Side-chain replacements in a nanobody against Myxoctovirus p18

The surface of Myxoctovirus p18 covered by this nanobody combines helices, strands and loops. Aromatic and aliphatic side chains lie there alongside small polar residues and a few charged ones.

The target sequence is: MTCIGIHVTASGMRTATKALRLDASEVQRVANLRWAKGRGLADFTGPVEDYLLKSARLFHTTPRLHGRQVWWFGPSKCGSMALVYVELLSRPLWERHLAELAAAQS

The starting nanobody is: QVQLQESGGGLVEAGGSLRLSCLGSGLTSTLIYVGWFRQAPGKEREFVASILVDDGVTNYADSVKGRFTISRDNAKNTVYLQMSSLKPEDTAVYYCAGARFGEFDVWGQGTQVTVSS

Modelled complex:
């Protein structure tokens, strides 16, 4: 088996298409983009960071964020990263993040 | 709408082996991970092992690496925990758990494992 770019698991495909209404060809392209360019743990503090760290430790995964979209990546059997699942960060957590950013910029 | 039921617990001698089973029913296709946790008397519940349902990637707590193996039989909708080289400190109630998103949110009732010296 040859891994070219992010390996999209069935659960990664299902959750991305359900949450974001992307077709299968778009999920592969976007997963590559989110892994390369998405925001990581260093971009967050407070309750959002706590949630991301807890989930990352529990599932042995790495988050990449685009807005409220959390793309979760884990190790794959072929040695590259795999897209495991996609979720939207809860509105309360996201709003706390935005409030913290606003306070830091004042 | 997802239900998990453990079986296979019991009493076993130190050094022995035991296989736990976790039978899923209902909307099991929504599960991303299935895992095993355990809780000994007077201790907090701890992670033991997990398997990514779709492609079989596994993760283990350090205390069980090399001794326990998690696996899945897709046809039977069942996840197994094969425990070998059992020690008295493995004595606990073992829980099967499922994750549909970023947390384990489906739990079985638990099955007792007792390892005698």
């Amino acid at each position: 088996m040859t891994c070219i770019g992010i390996h999209v698991t069935a659960s990664g495909m299902r959750t991305a298409t359900k949450a974001l209404r992307l077709d299968a060809s778009e999920v592969q392209r976007v997963a590559n983009l989110r892994w390369a360019k998405g925001r990581g743990l260093a971009d967050f503090t407070g309750p959002v960071e706590d949630y991301l760290l807890k989930s990352a430790r529990l599932f042995h995964t790495t988050p990449r964020l685009h807005g409220r979209q959390v793309w979760w990546f884990g190790p794959s059997k072929c040695g590259s990263m795999a897209l495991v699942y996609v979720e939207l960060l809860s509105r309360p957590l996201w709003e706390r993040h935005l409030a913290e950013l606003a306070a830091a910029q004042s | 709408q997802v239900q998990l039921q453990e079986s296979g617990g019991g009493l076993v001698e130190a050094g022995g082996s035991l296989r736990l089973s976790c039978l899923g029913s209902g909307l099991t296709s929504t599960l991303i991970y299935v895992g095993w946790f355990r809780q000994a008397p007077g201790k907090e519940r701890e992670f033991v092992a997990s398997i990514l349902v779709d492609d079989g990637v596994t993760n283990y707590a350090d205390s069980v690496k090399g001794r326990f193996t998690i696996s899945r039989d897709n046809a039977k909708n069942t996840v197994y925990l094969q425990m070998s080289s059992l020690k008295p400190e493995d004595t606990a109630v073992y829980y099967c758990a499922g994750a549909r998103f970023g947390e384990f949110d489906v739990w079985g009732q638990g099955t007792q494992v007792t390892v005698s010296s």

Residues are numbered sequentially along each chain, without an antibody numbering scheme. All structures and binding outcomes here come from computation, not experiment. Each candidate is compared with the parent sequence, the best design up to that point.

The first candidate carries Y33F in CDR1, where the binder's Tyr33 packs against the target's Phe59 and Val84. According to the prediction, it binds better than the parent sequence, and Phe33 is carried forward. The ring keeps the same partners. Both are nonpolar and may have little use for a hydroxyl, but the contacts alone do not explain the gain.

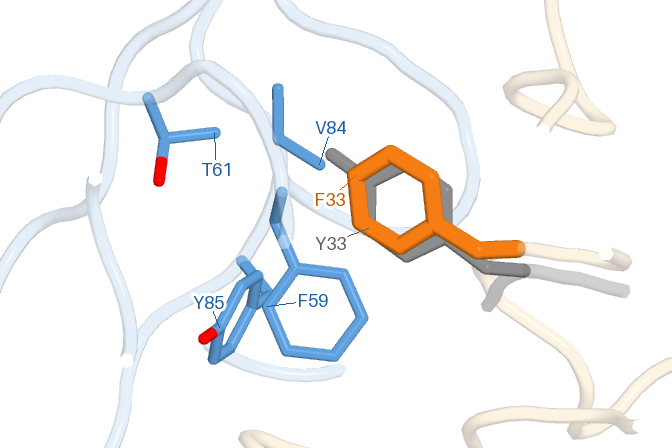
Y33F beside target Phe59 and Val84, with the old side chain in gray, the new one in orange and target residues in blue. Here and below, any dashes link polar atoms that lie close in one sampled model; the text goes by what most predictions agree on, which may be fewer bonds.

F33W enlarges this same ring, which rests on target Phe59 and Val84. The expected result is about the same binding, so Phe33 stays. Tryptophan keeps both contacts and also reaches target Thr61. The site apparently has room for a larger aromatic group without rewarding it.

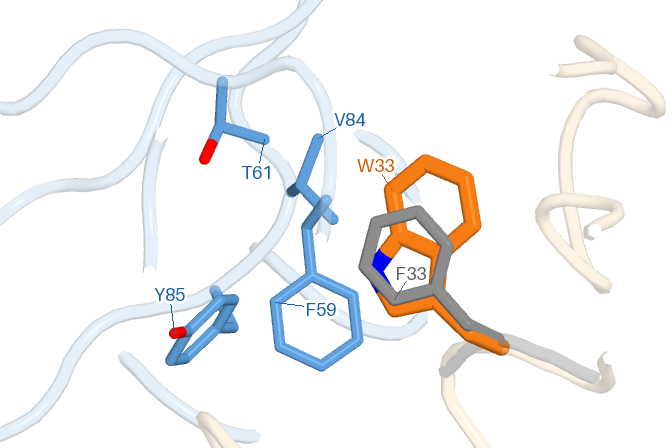
F33W with target Phe59, Thr61 and Val84.

In CDR3, G102M replaces a glycine that only grazes target Tyr51, Ser55, Phe59 and Tyr85. The prediction classes it as affinity-enhancing, and it joins the parent sequence. Met102 packs against target Phe59, Thr61, Trp72 and Tyr85. Elsewhere, binder Phe101 gains contact with Tyr85, while binder Phe33 leaves Val84. A flexible, nonpolar side chain probably fills an aromatic hollow that glycine leaves empty.

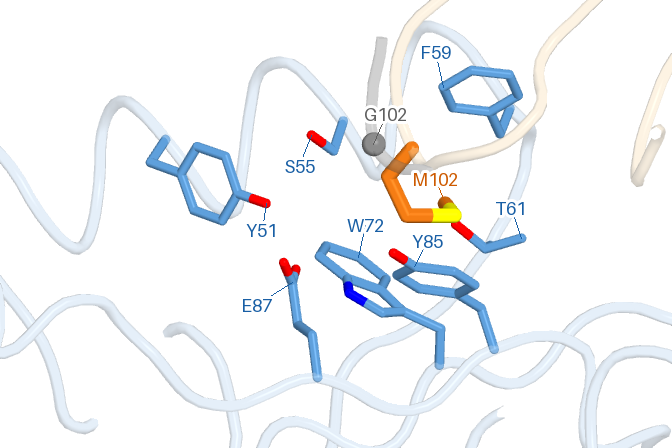
G102M among target Phe59, Thr61, Trp72 and Tyr85.

The next candidate pairs L52M and G56I in CDR2. Leu52 packs on target Val84, and Gly56 lies at the edge of target Lys77. Its predicted affinity comes out behind that of the parent sequence, and neither replacement is kept. Met52 adds contact with target Thr9, and Ile56 still only brushes Lys77. Despite some new contacts elsewhere, binder Asp54 loses its hydrogen bond and packing with Thr9. That loss may matter, though neither replacement can be blamed separately.

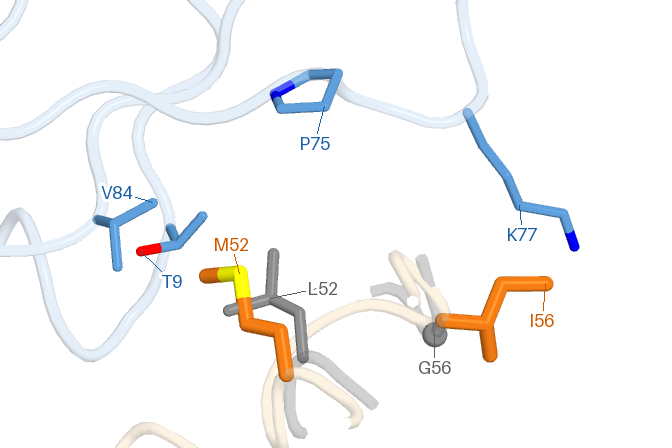
L52M and G56I near target Thr9, Lys77 and Val84.

S29F places an aromatic ring in CDR1, where Ser29 has no steady contact with the target. Its computed effect is to leave binding about as it is, and Ser29 remains. Phe29 merely skims target Arg14, which suggests a position too peripheral to contribute much.

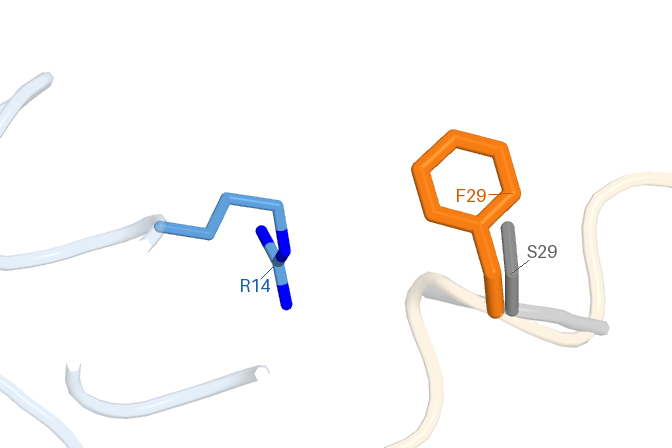
S29F near target Arg14.

D54V changes a well-connected CDR2 residue. Asp54 hydrogen-bonds to target Thr9 and Ser11 and to the backbone of Ala10 and Ser11, while packing on Thr9 and Ala10. The replacement appears severely detrimental to predicted binding and is discarded. No reliable bound arrangement emerges. Valine is similar in size but cannot accept hydrogen bonds through its side chain, so it probably leaves these polar groups without a partner.

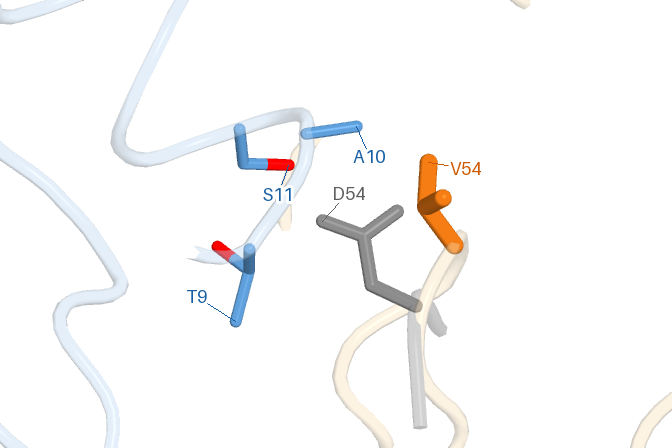
D54V with target Thr9, Ala10 and Ser11.

M102Q alters the methionine lying against target Phe59, Thr61, Trp72 and Tyr85. The variant is predicted to bind far worse than the parent sequence, which keeps Met102. It cannot be placed on the target with confidence. Glutamine has nearly the reach of methionine, so the likely problem is the cost of burying a polar amide among aromatic rings.

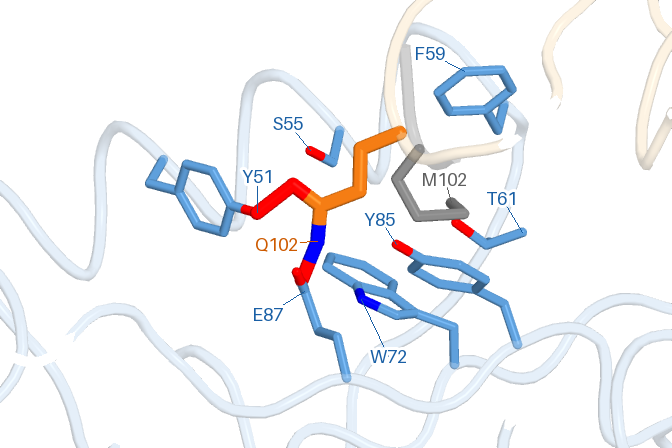
M102Q among target Phe59, Thr61, Trp72 and Tyr85.

D54L puts leucine in place of the aspartate bonded to target Thr9, Ala10 and Ser11. Here the modelled result is weaker binding, and Asp54 is retained. The nanobody shifts, leaving Leu54 only loosely near target Ala10, Ser11 and Arg14. Some packing forms elsewhere, but binder Ile32 loses Ser11 and binder Val57 loses target Pro75 and Ser76. The aspartate's hydrogen bonds seem to help position the whole binder.

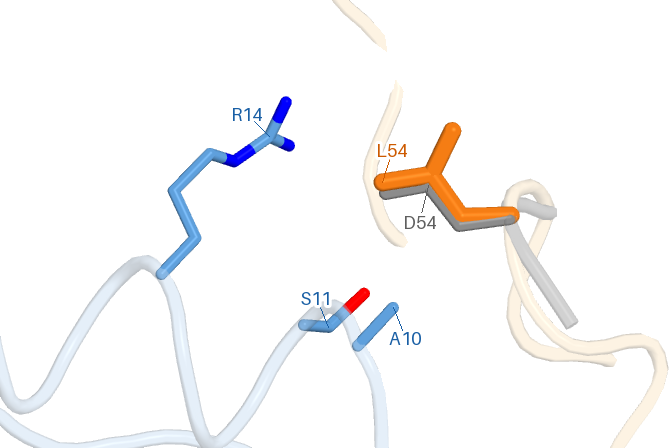
D54L near target Ala10, Ser11 and Arg14, with the old binder laid onto the new pose.

G56T changes only the glycine that lightly touches target Lys77. It is predicted to be affinity-reducing and is dropped. Thr56 makes no firmer contact, while binder Asp54 loses its hold on target Thr9 and its hydrogen bond to the Ala10 backbone. Both candidates with a branched residue at position 56 disturb Asp54, suggesting that glycine permits the loop shape that presents the aspartate.

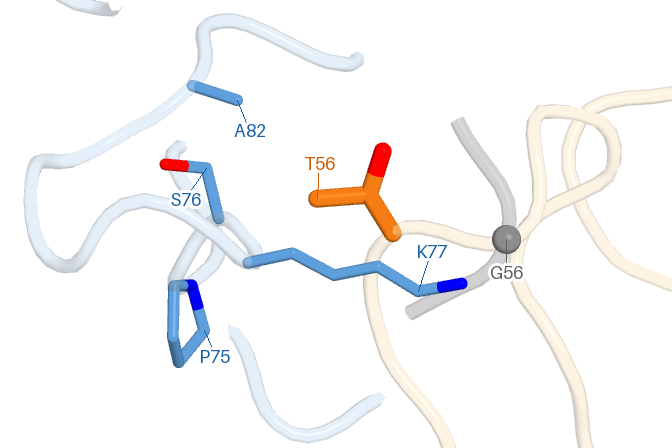
G56T near target Pro75, Ser76 and Lys77.

D55Y replaces the adjacent aspartate, which makes only glancing contact with target His7, Pro75, Ser76, Lys77 and Ala82. Set against the parent sequence, its computed affinity falls behind, so Asp55 stays. Tyr55 packs on target His7, Thr9, Ser76, Lys77 and Ala82 and hydrogen-bonds with Lys77. However, binder Asp54 again loses Thr9. The broader contact apparently fails to repay the disturbance next door.

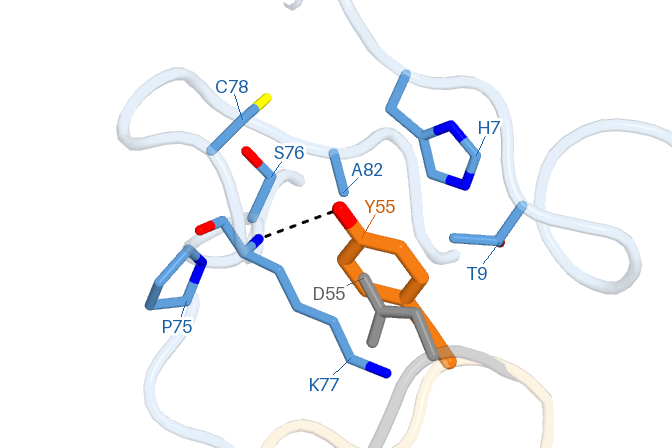
D55Y with target His7, Thr9, Ser76, Lys77 and Ala82.

F104R changes the CDR3 ring that packs on target Leu58 and Phe59. Its predicted effect is to weaken binding greatly, and it is rejected. The modelling yields no dependable complex. A charged guanidinium group is probably a poor substitute for a phenyl ring on this hydrophobic helix face.

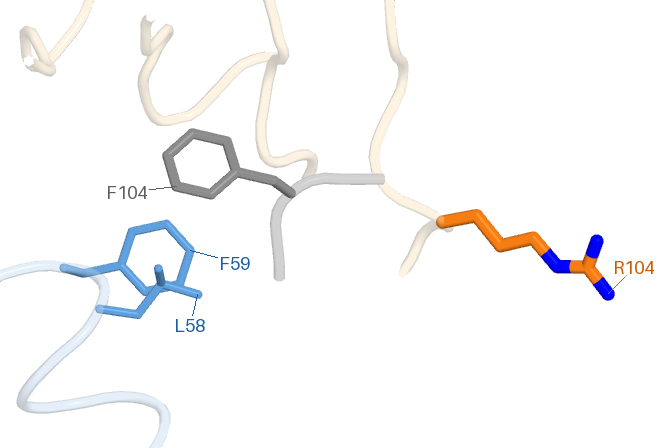
F104R beside target Leu58 and Phe59, with the variant laid onto the earlier design's pose.

The following candidate combines S29F, at the serine with no steady target contact, and F104Y, at the ring on target Leu58 and Phe59. The pair appears beneficial to predicted binding, and both enter the parent sequence. Phe29 grazes target Arg14, and Tyr104 keeps the old packing. Binder Phe47 gains target His60, while binder Phe37 loses Leu58. Because S29F alone made little difference, the gain probably comes from Tyr104 or from the combination. No new contact of the hydroxyl accounts for it.

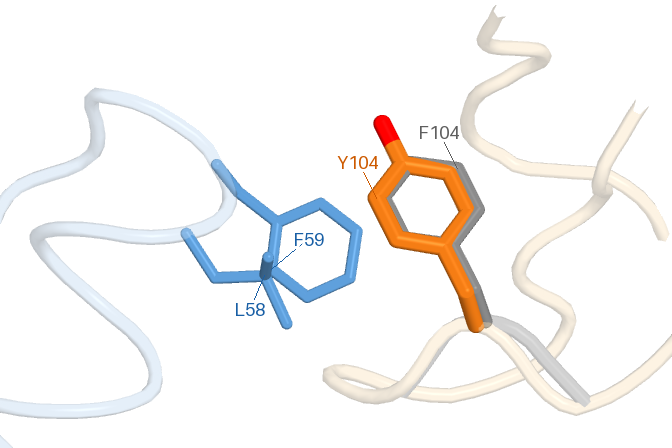
F104Y beside target Leu58 and Phe59.

F33R replaces the CDR1 ring that now packs on target Phe59. According to the prediction, this variant binds much more poorly than the parent sequence, and Phe33 is kept. No convincing binding geometry is found. As at position 104, the inference is that the surface around Phe59 suits an aromatic ring and disfavors a buried charge.

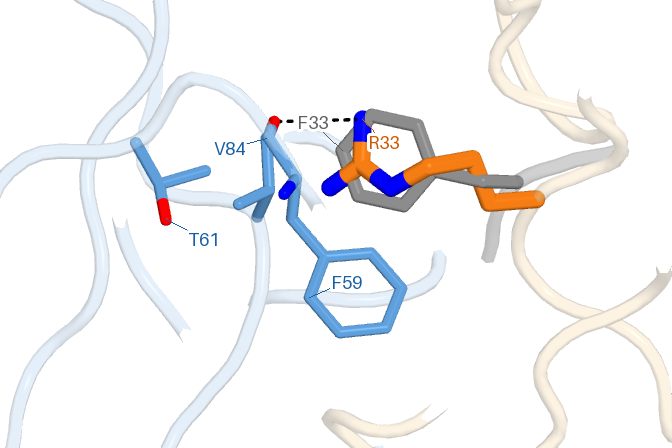
F33R with target Phe59, Thr61 and Val84.

V57E introduces a charge in CDR2, where Val57 packs on target Ser76 and Lys77. Binding is expected to be about the same, and Val57 remains. Glu57 packs on target Pro75 and Ser76 and forms no salt bridge with Lys77, while binder Asp55 gains contacts with target His7 and Ser76. This edge is probably exposed enough to accept either side chain.

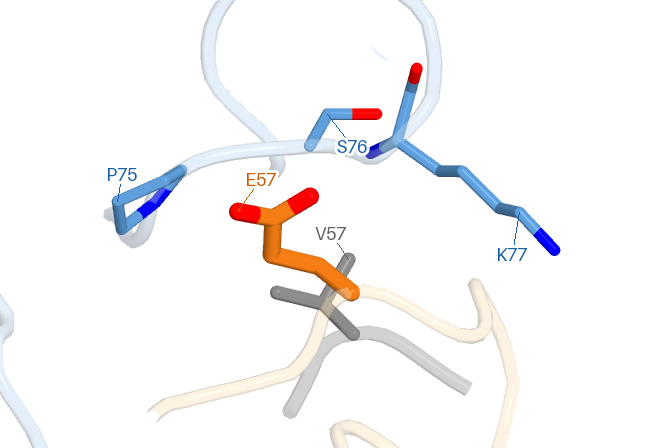
V57E with target Pro75, Ser76 and Lys77.

F101G removes a CDR3 ring that packs on target Tyr85. The computation marks it as affinity-enhancing, and Gly101 is carried forward. Glycine itself scarcely meets target Phe59 and Tyr85. Binder Met102 gains packing on target Ser55 and loses Thr61, and the backbone of binder Asp55 hydrogen-bonds to target Lys77. Less bulk or more flexibility may let the loop settle more favorably, outweighing the lost ring contact.

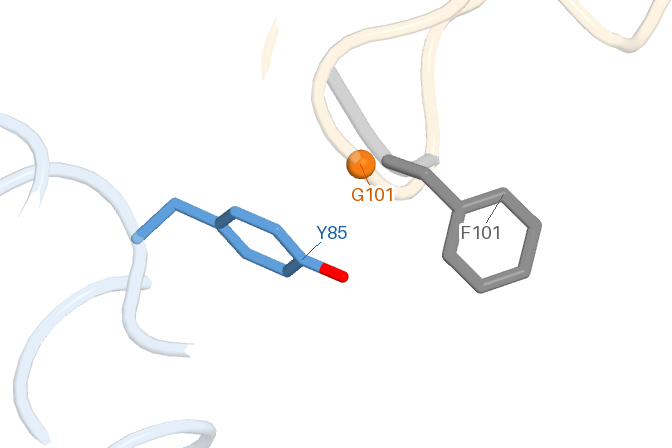
F101G beside target Tyr85.

Another candidate joins D54Y and Y104W. Asp54 is bonded to target Thr9, Ala10 and Ser11, and Tyr104 covers target Leu58 and Phe59. The predicted affinity comes out far behind that of the parent sequence, and both replacements are discarded. Tyr54 packs on target Thr9, Ala82 and Val84 and hydrogen-bonds to the Pro75 backbone, but the aspartate's bonds are gone. Trp104 keeps only Phe59, and binder Met102 loses a backbone hydrogen bond to target Ser55. Earlier results make position 54 a likely cause, although the two effects cannot be separated.

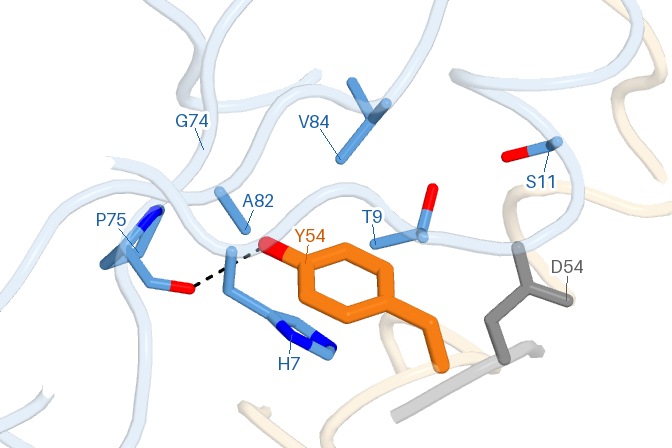
D54Y with target Thr9, Ser11, Pro75, Ala82 and Val84.

F29G removes the CDR1 ring, which in the current parent sequence rests on target Arg14. In the model this leaves binding essentially unchanged, so Phe29 stays. Gly29 makes only slight contact with Arg14. Together with S29F, the result suggests that this side chain contributes little.

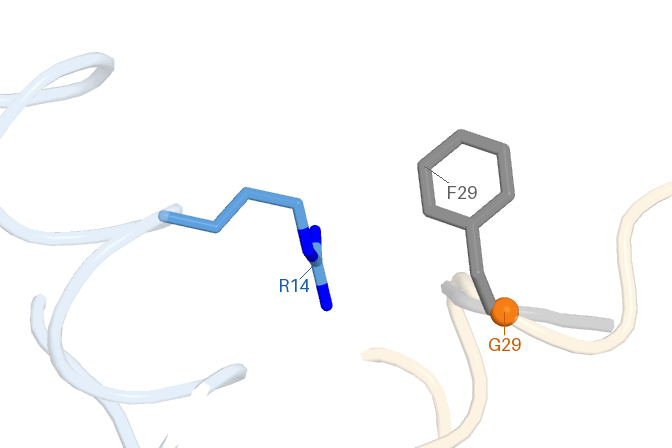
F29G near target Arg14.

L52W enlarges the CDR2 leucine that packs on target Val84. It appears detrimental to computed binding, and Leu52 is retained. Trp52 keeps Val84 and adds target Gly74 and Pro75, but binder Phe29 leaves target Arg14 and binder Met102 loses its backbone hydrogen bond to target Ser55. The bulky ring may nudge the other loops out of place.

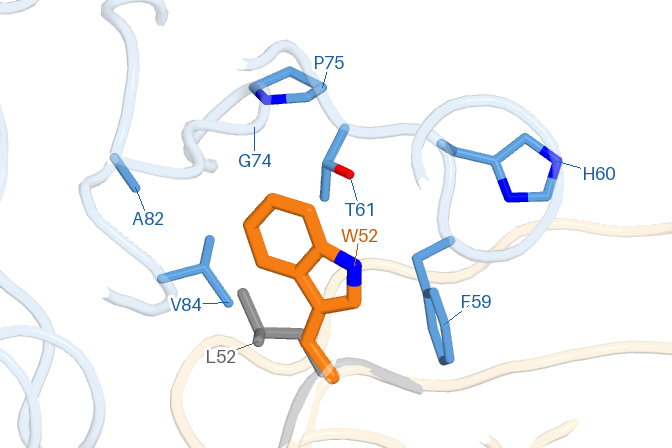
L52W with target Gly74, Pro75 and Val84.

F33Y restores the original tyrosine where Phe33 now packs on target Phe59 and Thr61. The variant is predicted to bind about as well as the parent sequence, which stands unchanged. Tyr33 keeps Phe59 but loses Thr61. The early advantage of phenylalanine therefore seems to depend on the surrounding sequence.

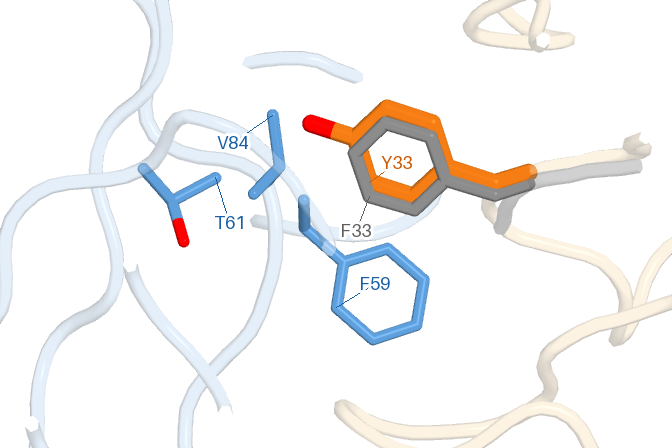
F33Y with target Phe59, Thr61 and Val84.

The best design overall carries S29F, Y33F, F101G, G102M and F104Y. It is predicted to bind far better than the starting nanobody, and its interface is modelled with confidence.

Its sequence is: QVQLQESGGGLVEAGGSLRLSCLGSGLTFTLIFVGWFRQAPGKEREFVASILVDDGVTNYADSVKGRFTISRDNAKNTVYLQMSSLKPEDTAVYYCAGARGMEYDVWGQGTQVTVSS

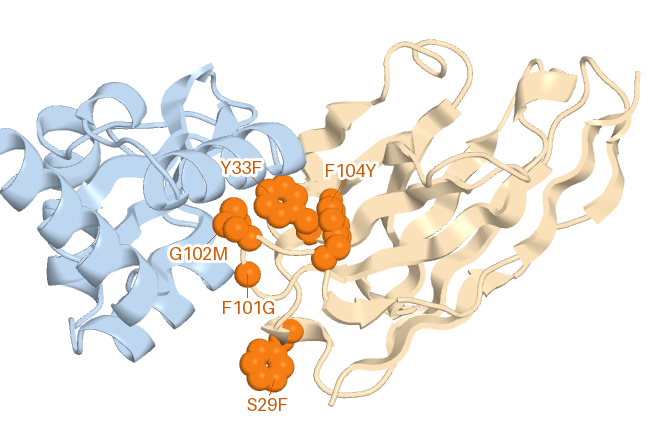
The final complex, with the target in pale blue, the binder in pale orange and the side chains that differ from the start as orange spheres.

The predictions favor a binder that covers the hydrophobic surface around target Phe59. This calls for an aromatic residue at binder position 33, where phenylalanine, tyrosine and tryptophan are all tolerated, and for tyrosine or phenylalanine at 104, against target Leu58 and Phe59. Methionine at 102 suits the hollow beside target Trp72 and Tyr85, with glycine preferred to phenylalanine at 101. Arginine at 33 or 104 and glutamine at 102 are strongly disfavored.

The predictions also favor a polar anchor, with binder Asp54 hydrogen-bonded to target Thr9, Ala10 and Ser11. Around it they prefer the binder's Leu52, Asp55 and Gly56, while positions 29 and 57 are more permissive. What they advise against is replacing Asp54 with a hydrophobic residue or crowding its loop with larger side chains, even when these make new contacts of their own.